# Designing a minibinder for an ArsR/SmtB family metalloregulator

The binder covers a surface of helices, short strands and loops, where charged side chains mingle with nonpolar ones. This surface belongs to a metalloregulator of the ArsR/SmtB transcription factor family. Nothing here has been assayed: structures and binding effects alike are a model's predictions.

Target sequence: MAAKQKSFNMERFFQALGDNTRLRLLNLMGDQELCVCYFVEILGQSQPKISRHLAYLRNAGIVTARRDGKWMHYRIVMPPNEGAAQVLQQMLQWFKEEKTMQADRAKLTKACCMPEKFGTLQGVPLPTPVNSFPILASR

Starting binder, 91 residues: EEEEDFNDIDYEGIFEALFEALEDMKENGKKDFKEIAKEAKKELGISSKALLKVVRVMYKILKRDLEEEDDEEEREAIKLLRALIKVLENQ

The two are predicted to dock like this:
């Protein structure tokens, strides 16, 4: 990058995590990349509202977007700060034990297996695995 | 004014580009909505008319959402969208 780059913003990072909708989005992503259509269907919130929260997360350096034709896909990316990365990893591990987060993930599994039961998911690309925390795999 | 096929409009790409620009503006304290509109049209490859139509839809939906659940972040986003609509209507 350029010689002068904005440093990691700790306050922005924690502010991004301070919203229930954004936590639910991160839970659904986990270690996979998802089309925005899944977020809208599973959370039952409007598309502009979901998109606003995703932009907030992207601006905080927590997620990234990929365009695939008319589909936008989102995934978690490792923050450049090691402490923030550890917080994010532990948060996702914690969510595996939370009932409401488990319910959201169960809906995602159903949507992937039976998309015809979910209104606008027919023809939507399936989630794909990603390695959001590659530093632990590097030597 | 022209009828546009909403099935061909990339709403999510437009939503993300606009919200990212609005978040950037808030961080920098700058309120240059004309520049935001110009960059959004250039990046997305759409006309002022198409952008205005999309922003109006975004505004209407979010305003409805706010009536169901009060949210300070949402109120701020709605204010920014209204300002953008005003700039686009004057072009």
């Amino acid at each position: 990058m350029a010689a002068k780059q904005k440093s990691f913003n700790m306050e922005r990072f924690f502010q991004a995590l301070g919203d229930n909708t954004r936590l639910r989005l991160l839970n659904l992503m986990g270690d996979q990349e998802l089309c925005v259509c899944y977020f809208v269907e599973i959370l039952g919130q409007s598309q502009p509202k979901i998109s606003r929260h995703l932009a907030y997360l992207r601006n905080a350096g927590i997620v990234t977007a990929r365009r695939d034709g008319k589909w936008m896909h989102y995934r978690i990316v490792m923050p450049p700060n090691e402490g923030a990365a550890q917080v994010l990893q532990q948060m996702l591990q914690w969510f595996k034990e939370e009932k409401t987060m488990q319910a959201d993930r169960a809906k995602l599994t159903k949507a992937c297996c039976m998309p015809e039961k979910f209104g606008t998911l027919q023809g939507v690309p399936l989630p794909t695995p990603v390695n959001s925390f590659p530093i632990l795999a590097s030597r | 004014e022209e009828e546009e096929d909403f099935n061909d409009i990339d709403y999510e790409g437009i939503f993300e580009a606009l919200f990212e620009a609005l978040e950037d503006m808030k961080e920098n304290g700058k309120k240059d909505f004309k520049e935001i509109a110009k960059e959004a049209k250039k990046e997305l490859g759409i006309s002022s008319k198409a952008l205005l139509k999309v922003v109006r839809v975004m505004y209407k939906i979010l305003k409805r959402d706010l009536e169901e659940e009060d949210d300070e972040e949402e109120r701020e986003a709605i204010k920014l969208l209204r300002a953008l609509i005003k700039v686009l209507e004057n072009q």

Each step mutates the template, meaning the best binder so far, and is judged against it.

## Step 1

Problem: Could Glu12 to Gln and Ile61 to Thr weaken the interaction with the target?

Solution: Unlikely; they are predicted to strengthen it, and both enter the template. In binder helix 1, Gln12 trades hydrogen bonds to target Ser51 and Tyr74 for one to the Met72 backbone, and packs against target Trp71. An uncharged amide may suit this partly nonpolar spot. Thr61, in helix 3, keeps the contact with target Pro48. Neither mutation can be credited alone.

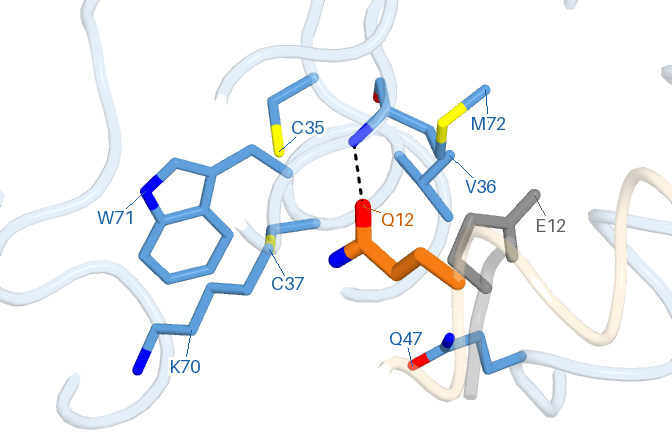
Glu12 to Gln near target Trp71 and Met72, with the old side chain gray, the new one orange and target residues blue. Only one of the repeated predictions is pictured each time, with dashes for its possible hydrogen bonds; some don't hold up in repeat predictions, and the text doesn't count them.

## Step 2

Problem: Do Glu16 to Asp and Arg64 to Tyr help or hurt?

Solution: Neither, by prediction, so the template stays. The shorter Asp16, in helix 1, preserves the salt bridge to target Arg58 and adds a hydrogen bond to target Tyr74. Position 64, in helix 3, has no lasting target contact either way.

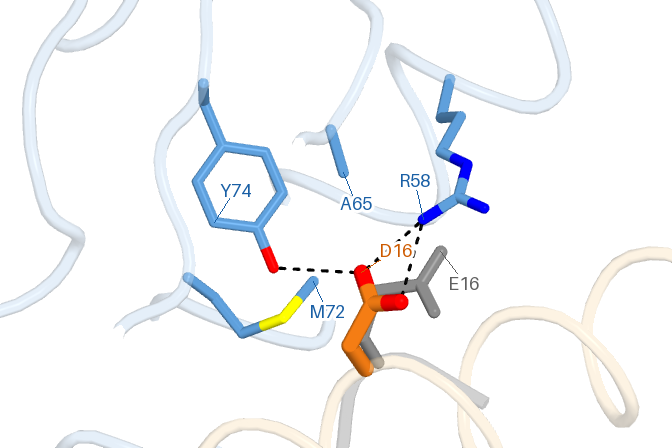
Glu16 to Asp beside target Arg58, Met72 and Tyr74.

## Step 3

Problem: What's the binding verdict on Glu69 to Tyr and Glu73 to Tyr?

Solution: Unfavorable: much weaker predicted binding, so both are dropped. Loop position 69 loses its salt bridge to target Lys49. In helix 4, Tyr73 lies against target Arg52 and His53 but forfeits glutamate's salt bridges to Arg22 and Arg52. Removing negative charge from this basic patch probably costs more than the rings return.

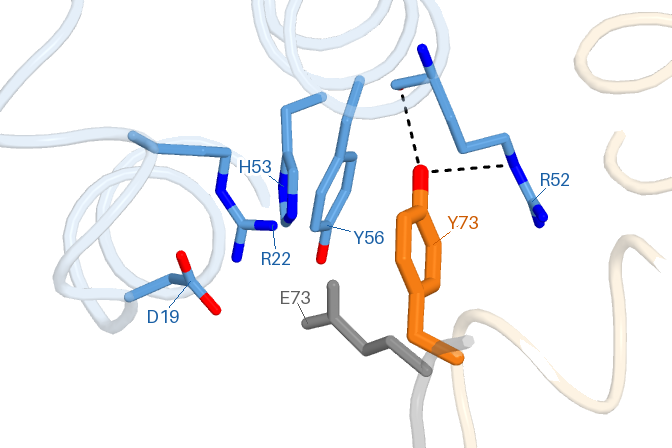
Glu73 to Tyr among target Arg22, Arg52 and His53.

## Step 4

Problem: Do Phe19 to Glu and Glu27 to Tyr improve binding, or are they a liability?

Solution: They are a large predicted liability and are discarded. In helix 1, Phe19 rests on target Pro48, Ser51 and Arg52, whereas Glu19 reaches only Ala55. Tyr27 swaps a salt bridge with target Arg12 for a hydrogen bond to Asn9. Losing the ring's broad nonpolar face may be what unsettles the interface.

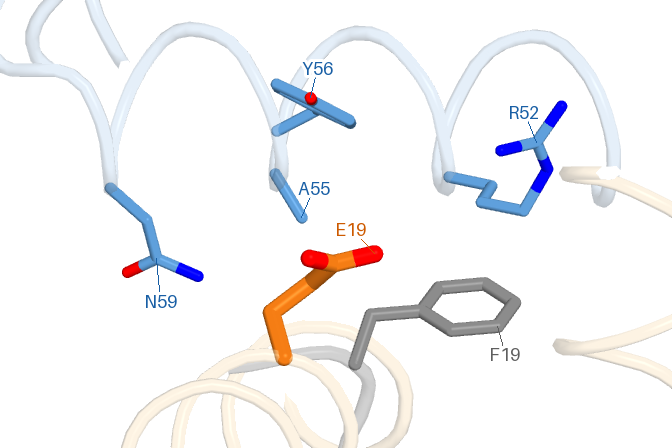
Phe19 to Glu near target Arg52 and Ala55, with the old binder overlaid on the new pose.

## Step 5

Problem: Could Asp10 to Ser and Gly13 to Ile weaken the interaction?

Solution: Unlikely; the model expects stronger binding, and both join the template. Both lie in helix 1. Ser10 gives up a salt bridge to target Arg67 and hydrogen-bonds to the Lys70 backbone. Where Gly13 only grazes the target, Ile13 packs against its Arg67, Lys70 and Met72. Filling that gap plausibly helps, though serine may contribute too.

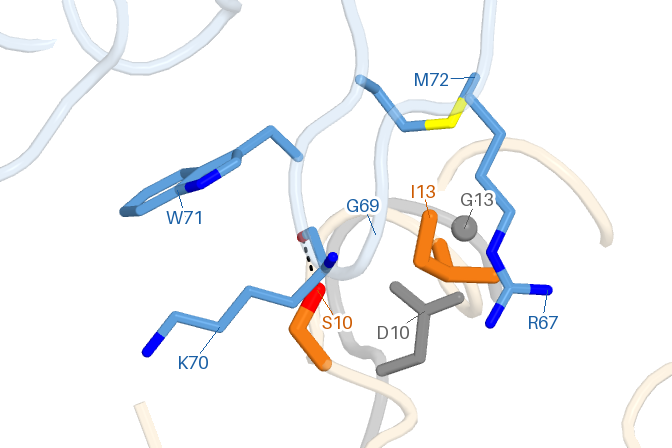
Gly13 to Ile and Asp10 to Ser beside target Arg67, Lys70 and Met72.

## Step 6

Problem: Do Glu39 to Lys and Glu73 to Trp help or hurt?

Solution: They hurt badly in the prediction, and neither is kept. In the template, Glu39 in helix 2 touches target Met1, and Glu73 pairs with target Arg22 and Arg52. The mutant cannot be placed reliably, so its contacts are unknown. As in step 3, losing the acid at 73 is a suspect.

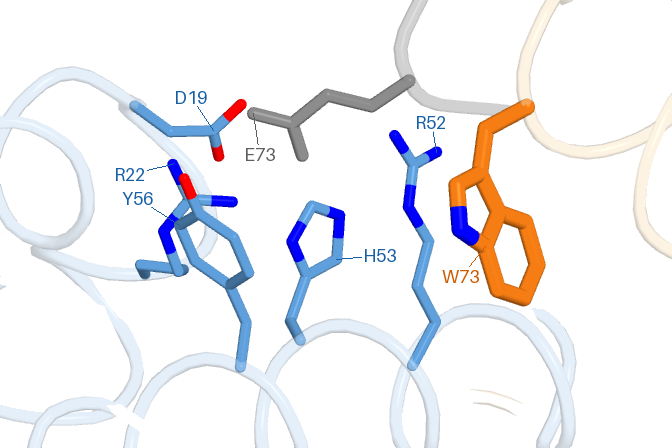
Glu73 to Trp with target Arg22, Arg52 and Tyr56.

## Step 7

Problem: What's the binding verdict on Ala17 to Ser and Phe19 to Ile?

Solution: Unfavorable: computed binding is far weaker, and the template stands. Ser17, in helix 1, loses alanine's contact with target Met1. Ile19 still touches target Ser51 and Arg52 but misses Pro48. Isoleucine is hydrophobic too, which suggests that phenylalanine's reach and flat shape matter.

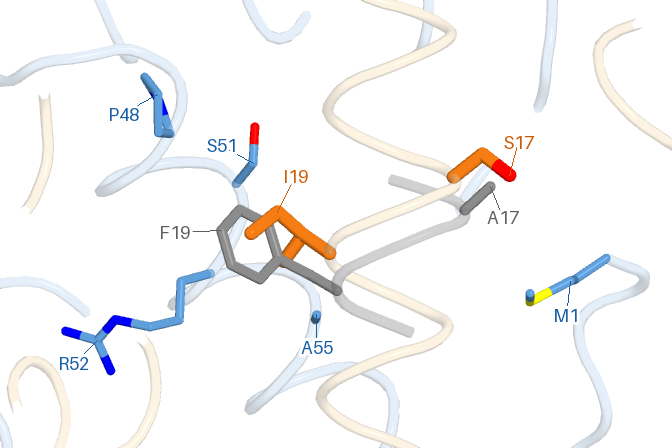
Phe19 to Ile and Ala17 to Ser with target Met1, Pro48, Ser51 and Arg52.

## Step 8

Problem: Do Glu2 to Phe and Glu16 to Ala improve binding, or are they a liability?

Solution: They improve predicted binding, and both are carried forward. Position 2, in the opening loop, makes no steady target contact before or after. Ala16 stays against target Met72 but loses glutamate's contact with target Ala65. Alanine generally favors helices, but the contacts do not explain this gain.

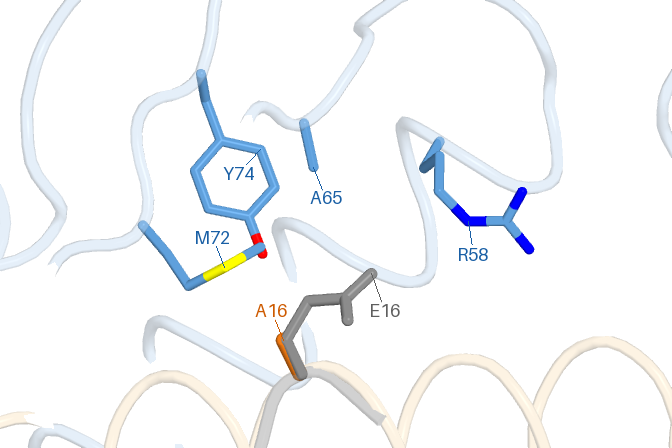
Glu16 to Ala near target Ala65 and Met72.

## Step 9

Problem: Could Asp65 to Asn and Glu69 to Tyr weaken the interaction?

Solution: Unlikely; it is predicted to stay similar, so the template is unchanged. Asn65, in helix 3, keeps the hydrogen bond to target Ser46, apparently without needing a charge. Glu69 only brushes target Lys49 in this template, and Tyr69 makes no steady contact. Its tolerance here points toward position 73 as the trouble in step 3.

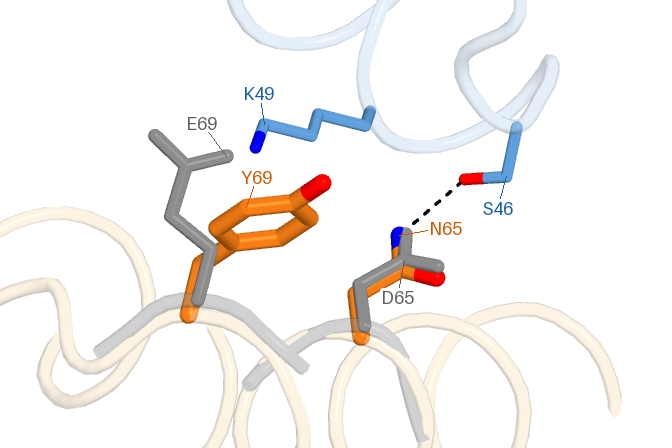
Asp65 to Asn and Glu69 to Tyr with target Ser46 and Lys49.

## Step 10

Problem: Do Ile9 to Ala and Met58 to Phe help or hurt?

Solution: They hurt greatly, the model predicts, and are set aside. Ala9, in helix 1, keeps isoleucine's contact with target Lys70 and adds Trp71. In helix 3, Met58 skims target Pro48, while Phe58 has no steady target contact. These modest changes do not account for the drop; disturbed packing within the binder is one possibility.

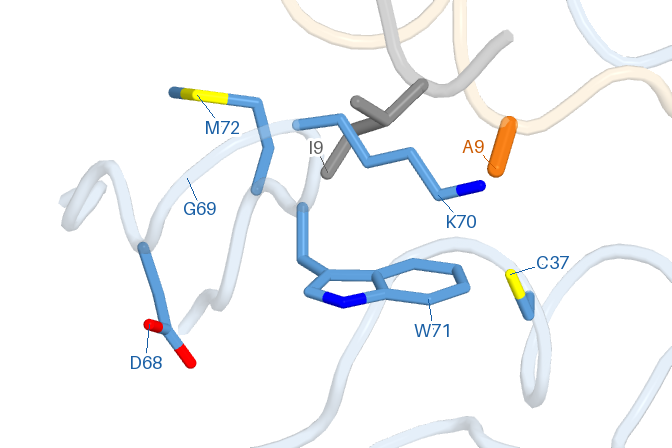
Ile9 to Ala beside target Lys70 and Trp71.

## Step 11

Problem: What's the binding verdict on Gln12 to Lys and Phe19 to Thr?

Solution: Unfavorable: far weaker modelled binding, so neither stays. Lys12 leaves target Val36, Trp71 and the Met72 backbone for Gln47. The small Thr19 holds only target Ser51, and binder Glu23 and Asp24 lose target Asn59. Helix 1 seems to slip when these anchoring side chains go.

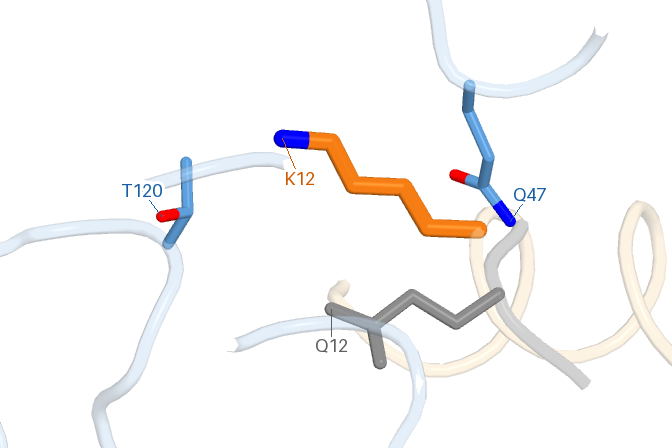
Gln12 to Lys with target Gln47 and Thr120, the old binder overlaid on the new pose.

## Step 12

Problem: Do Glu23 to Asp and Asp65 to Met improve binding, or are they a liability?

Solution: They are a predicted liability and are left out. Asp23, in helix 1, gains a salt bridge to target Arg52 but loses Ala55 and Tyr56. Met65 exchanges the hydrogen bond to target Ser46 for packing on Lys49, Arg52 and His53. Binder Phe19 also leaves target Pro48. The new contacts apparently fail to repay the losses.

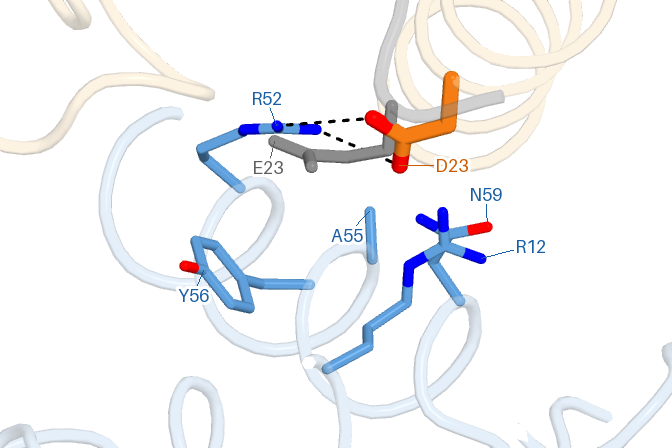
Glu23 to Asp among target Arg52, Ala55, Tyr56 and Asn59.

## Step 13

Problem: Could Gln12 to Trp and Asp24 to Tyr weaken the interaction?

Solution: Yes, the model says they likely do, and the template stays. Trp12 spreads over target Val36, Cys37, Val40 and Gln47 but lacks the bond to the Met72 backbone. Tyr24, in helix 1, drops a hydrogen bond to target Asn59 and leans on Lys6. Bulk seems a poor substitute for these polar links.

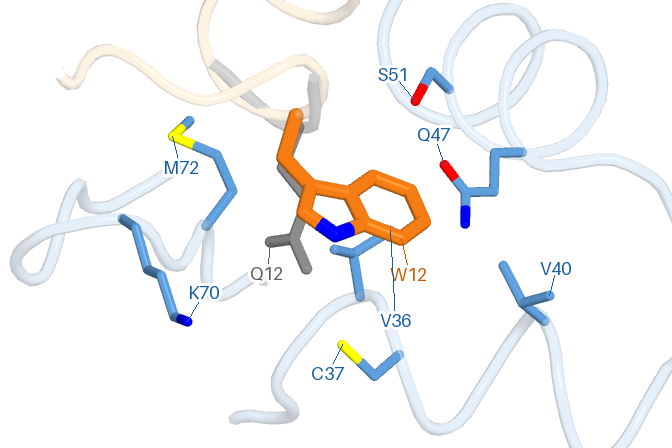
Gln12 to Trp near target Val36, Cys37, Val40 and Gln47.

## Step 14

Problem: Do Phe15 to Leu and Asp65 to Leu help or hurt?

Solution: They hurt predicted binding and are not adopted. Leu15, in helix 1, retains target Gln47 and Pro48 and adds Ser51. Leu65 cannot hydrogen-bond through its side chain and scarcely reaches target Ser46. That fits the pattern from methionine at 65, although the lost ring at 15 may also matter.

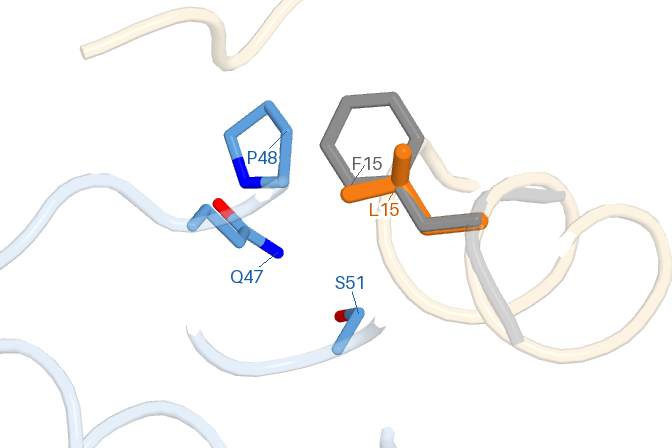
Phe15 to Leu beside target Gln47, Pro48 and Ser51.

## Step 15

Problem: What's the binding verdict on Gln12 to Thr and Phe19 to Thr?

Solution: Unfavorable: binding is expected to be much weaker, so both are dropped. Thr12 keeps target Val36 but hydrogen-bonds to Gln47 instead of the Met72 backbone. Thr19 bonds to the backbone of target Ser51 yet misses Pro48. Both side chains may simply be too short.

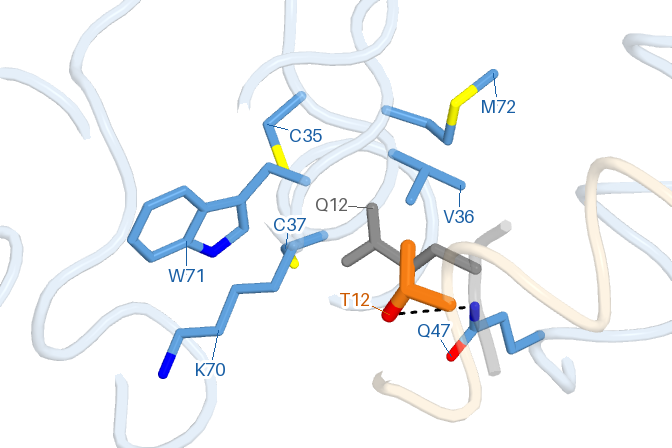
Gln12 to Thr with target Val36, Gln47 and Met72.

## Step 16

Problem: Do Ala16 to Asp and Asp24 to Glu improve binding, or are they a liability?

Solution: Neither; they are predicted to be neutral, and the template holds. Asp16 gains a salt bridge to target Arg58 and a hydrogen bond to Tyr74, while Glu24 loses its hydrogen bond to target Asn59. The changes may cancel, or each may matter little.

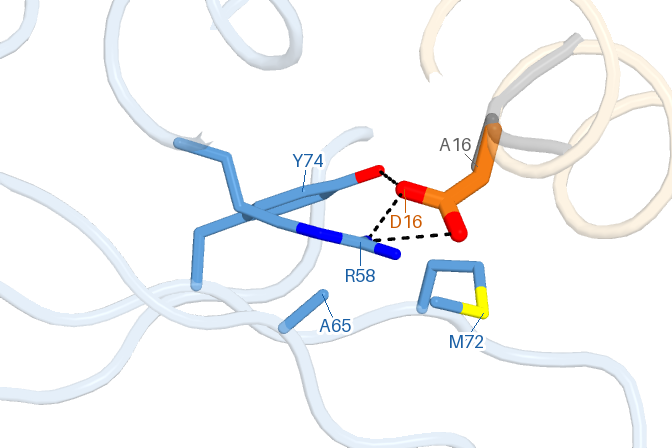
Ala16 to Asp near target Arg58, Met72 and Tyr74.

## The resulting design

The best design comes from step 8 and carries Phe2, Ser10, Gln12, Ile13, Ala16 and Thr61. It is predicted to bind far better than the start, with a confidently modelled interface.

Final sequence: EFEEDFNDISYQIIFAALFEALEDMKENGKKDFKEIAKEAKKELGISSKALLKVVRVMYKTLKRDLEEEDDEEEREAIKLLRALIKVLENQ

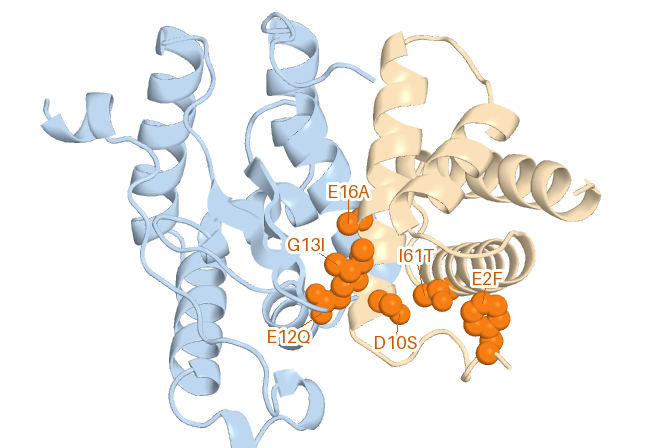
The final complex, with the target pale blue, the binder pale orange and side chains that differ from the start as orange spheres.

## What this target wants

Because mutations come in pairs, preferences at single positions are inferences. The predictions favor a binder whose helix 1 carries most of the interface: aromatic Phe19 across target Pro48, Ser51 and Arg52, Gln12 bonded to the target's Met72 backbone, and nonpolar Ile13 against target Arg67, Lys70 and Met72. Position 16 accepts alanine or an acid. Binder Ile9, Phe15, Glu23 and Met58 are safest left alone.

Beyond helix 1, the predictions favor a small polar residue, Asp or Asn, at binder position 65 for target Ser46, and acidic Glu73 facing target Arg22 and Arg52. They disfavor smaller side chains at 19, Lys, Trp or Thr at 12, nonpolar residues at 65, and aromatic rings in place of the charge at 73.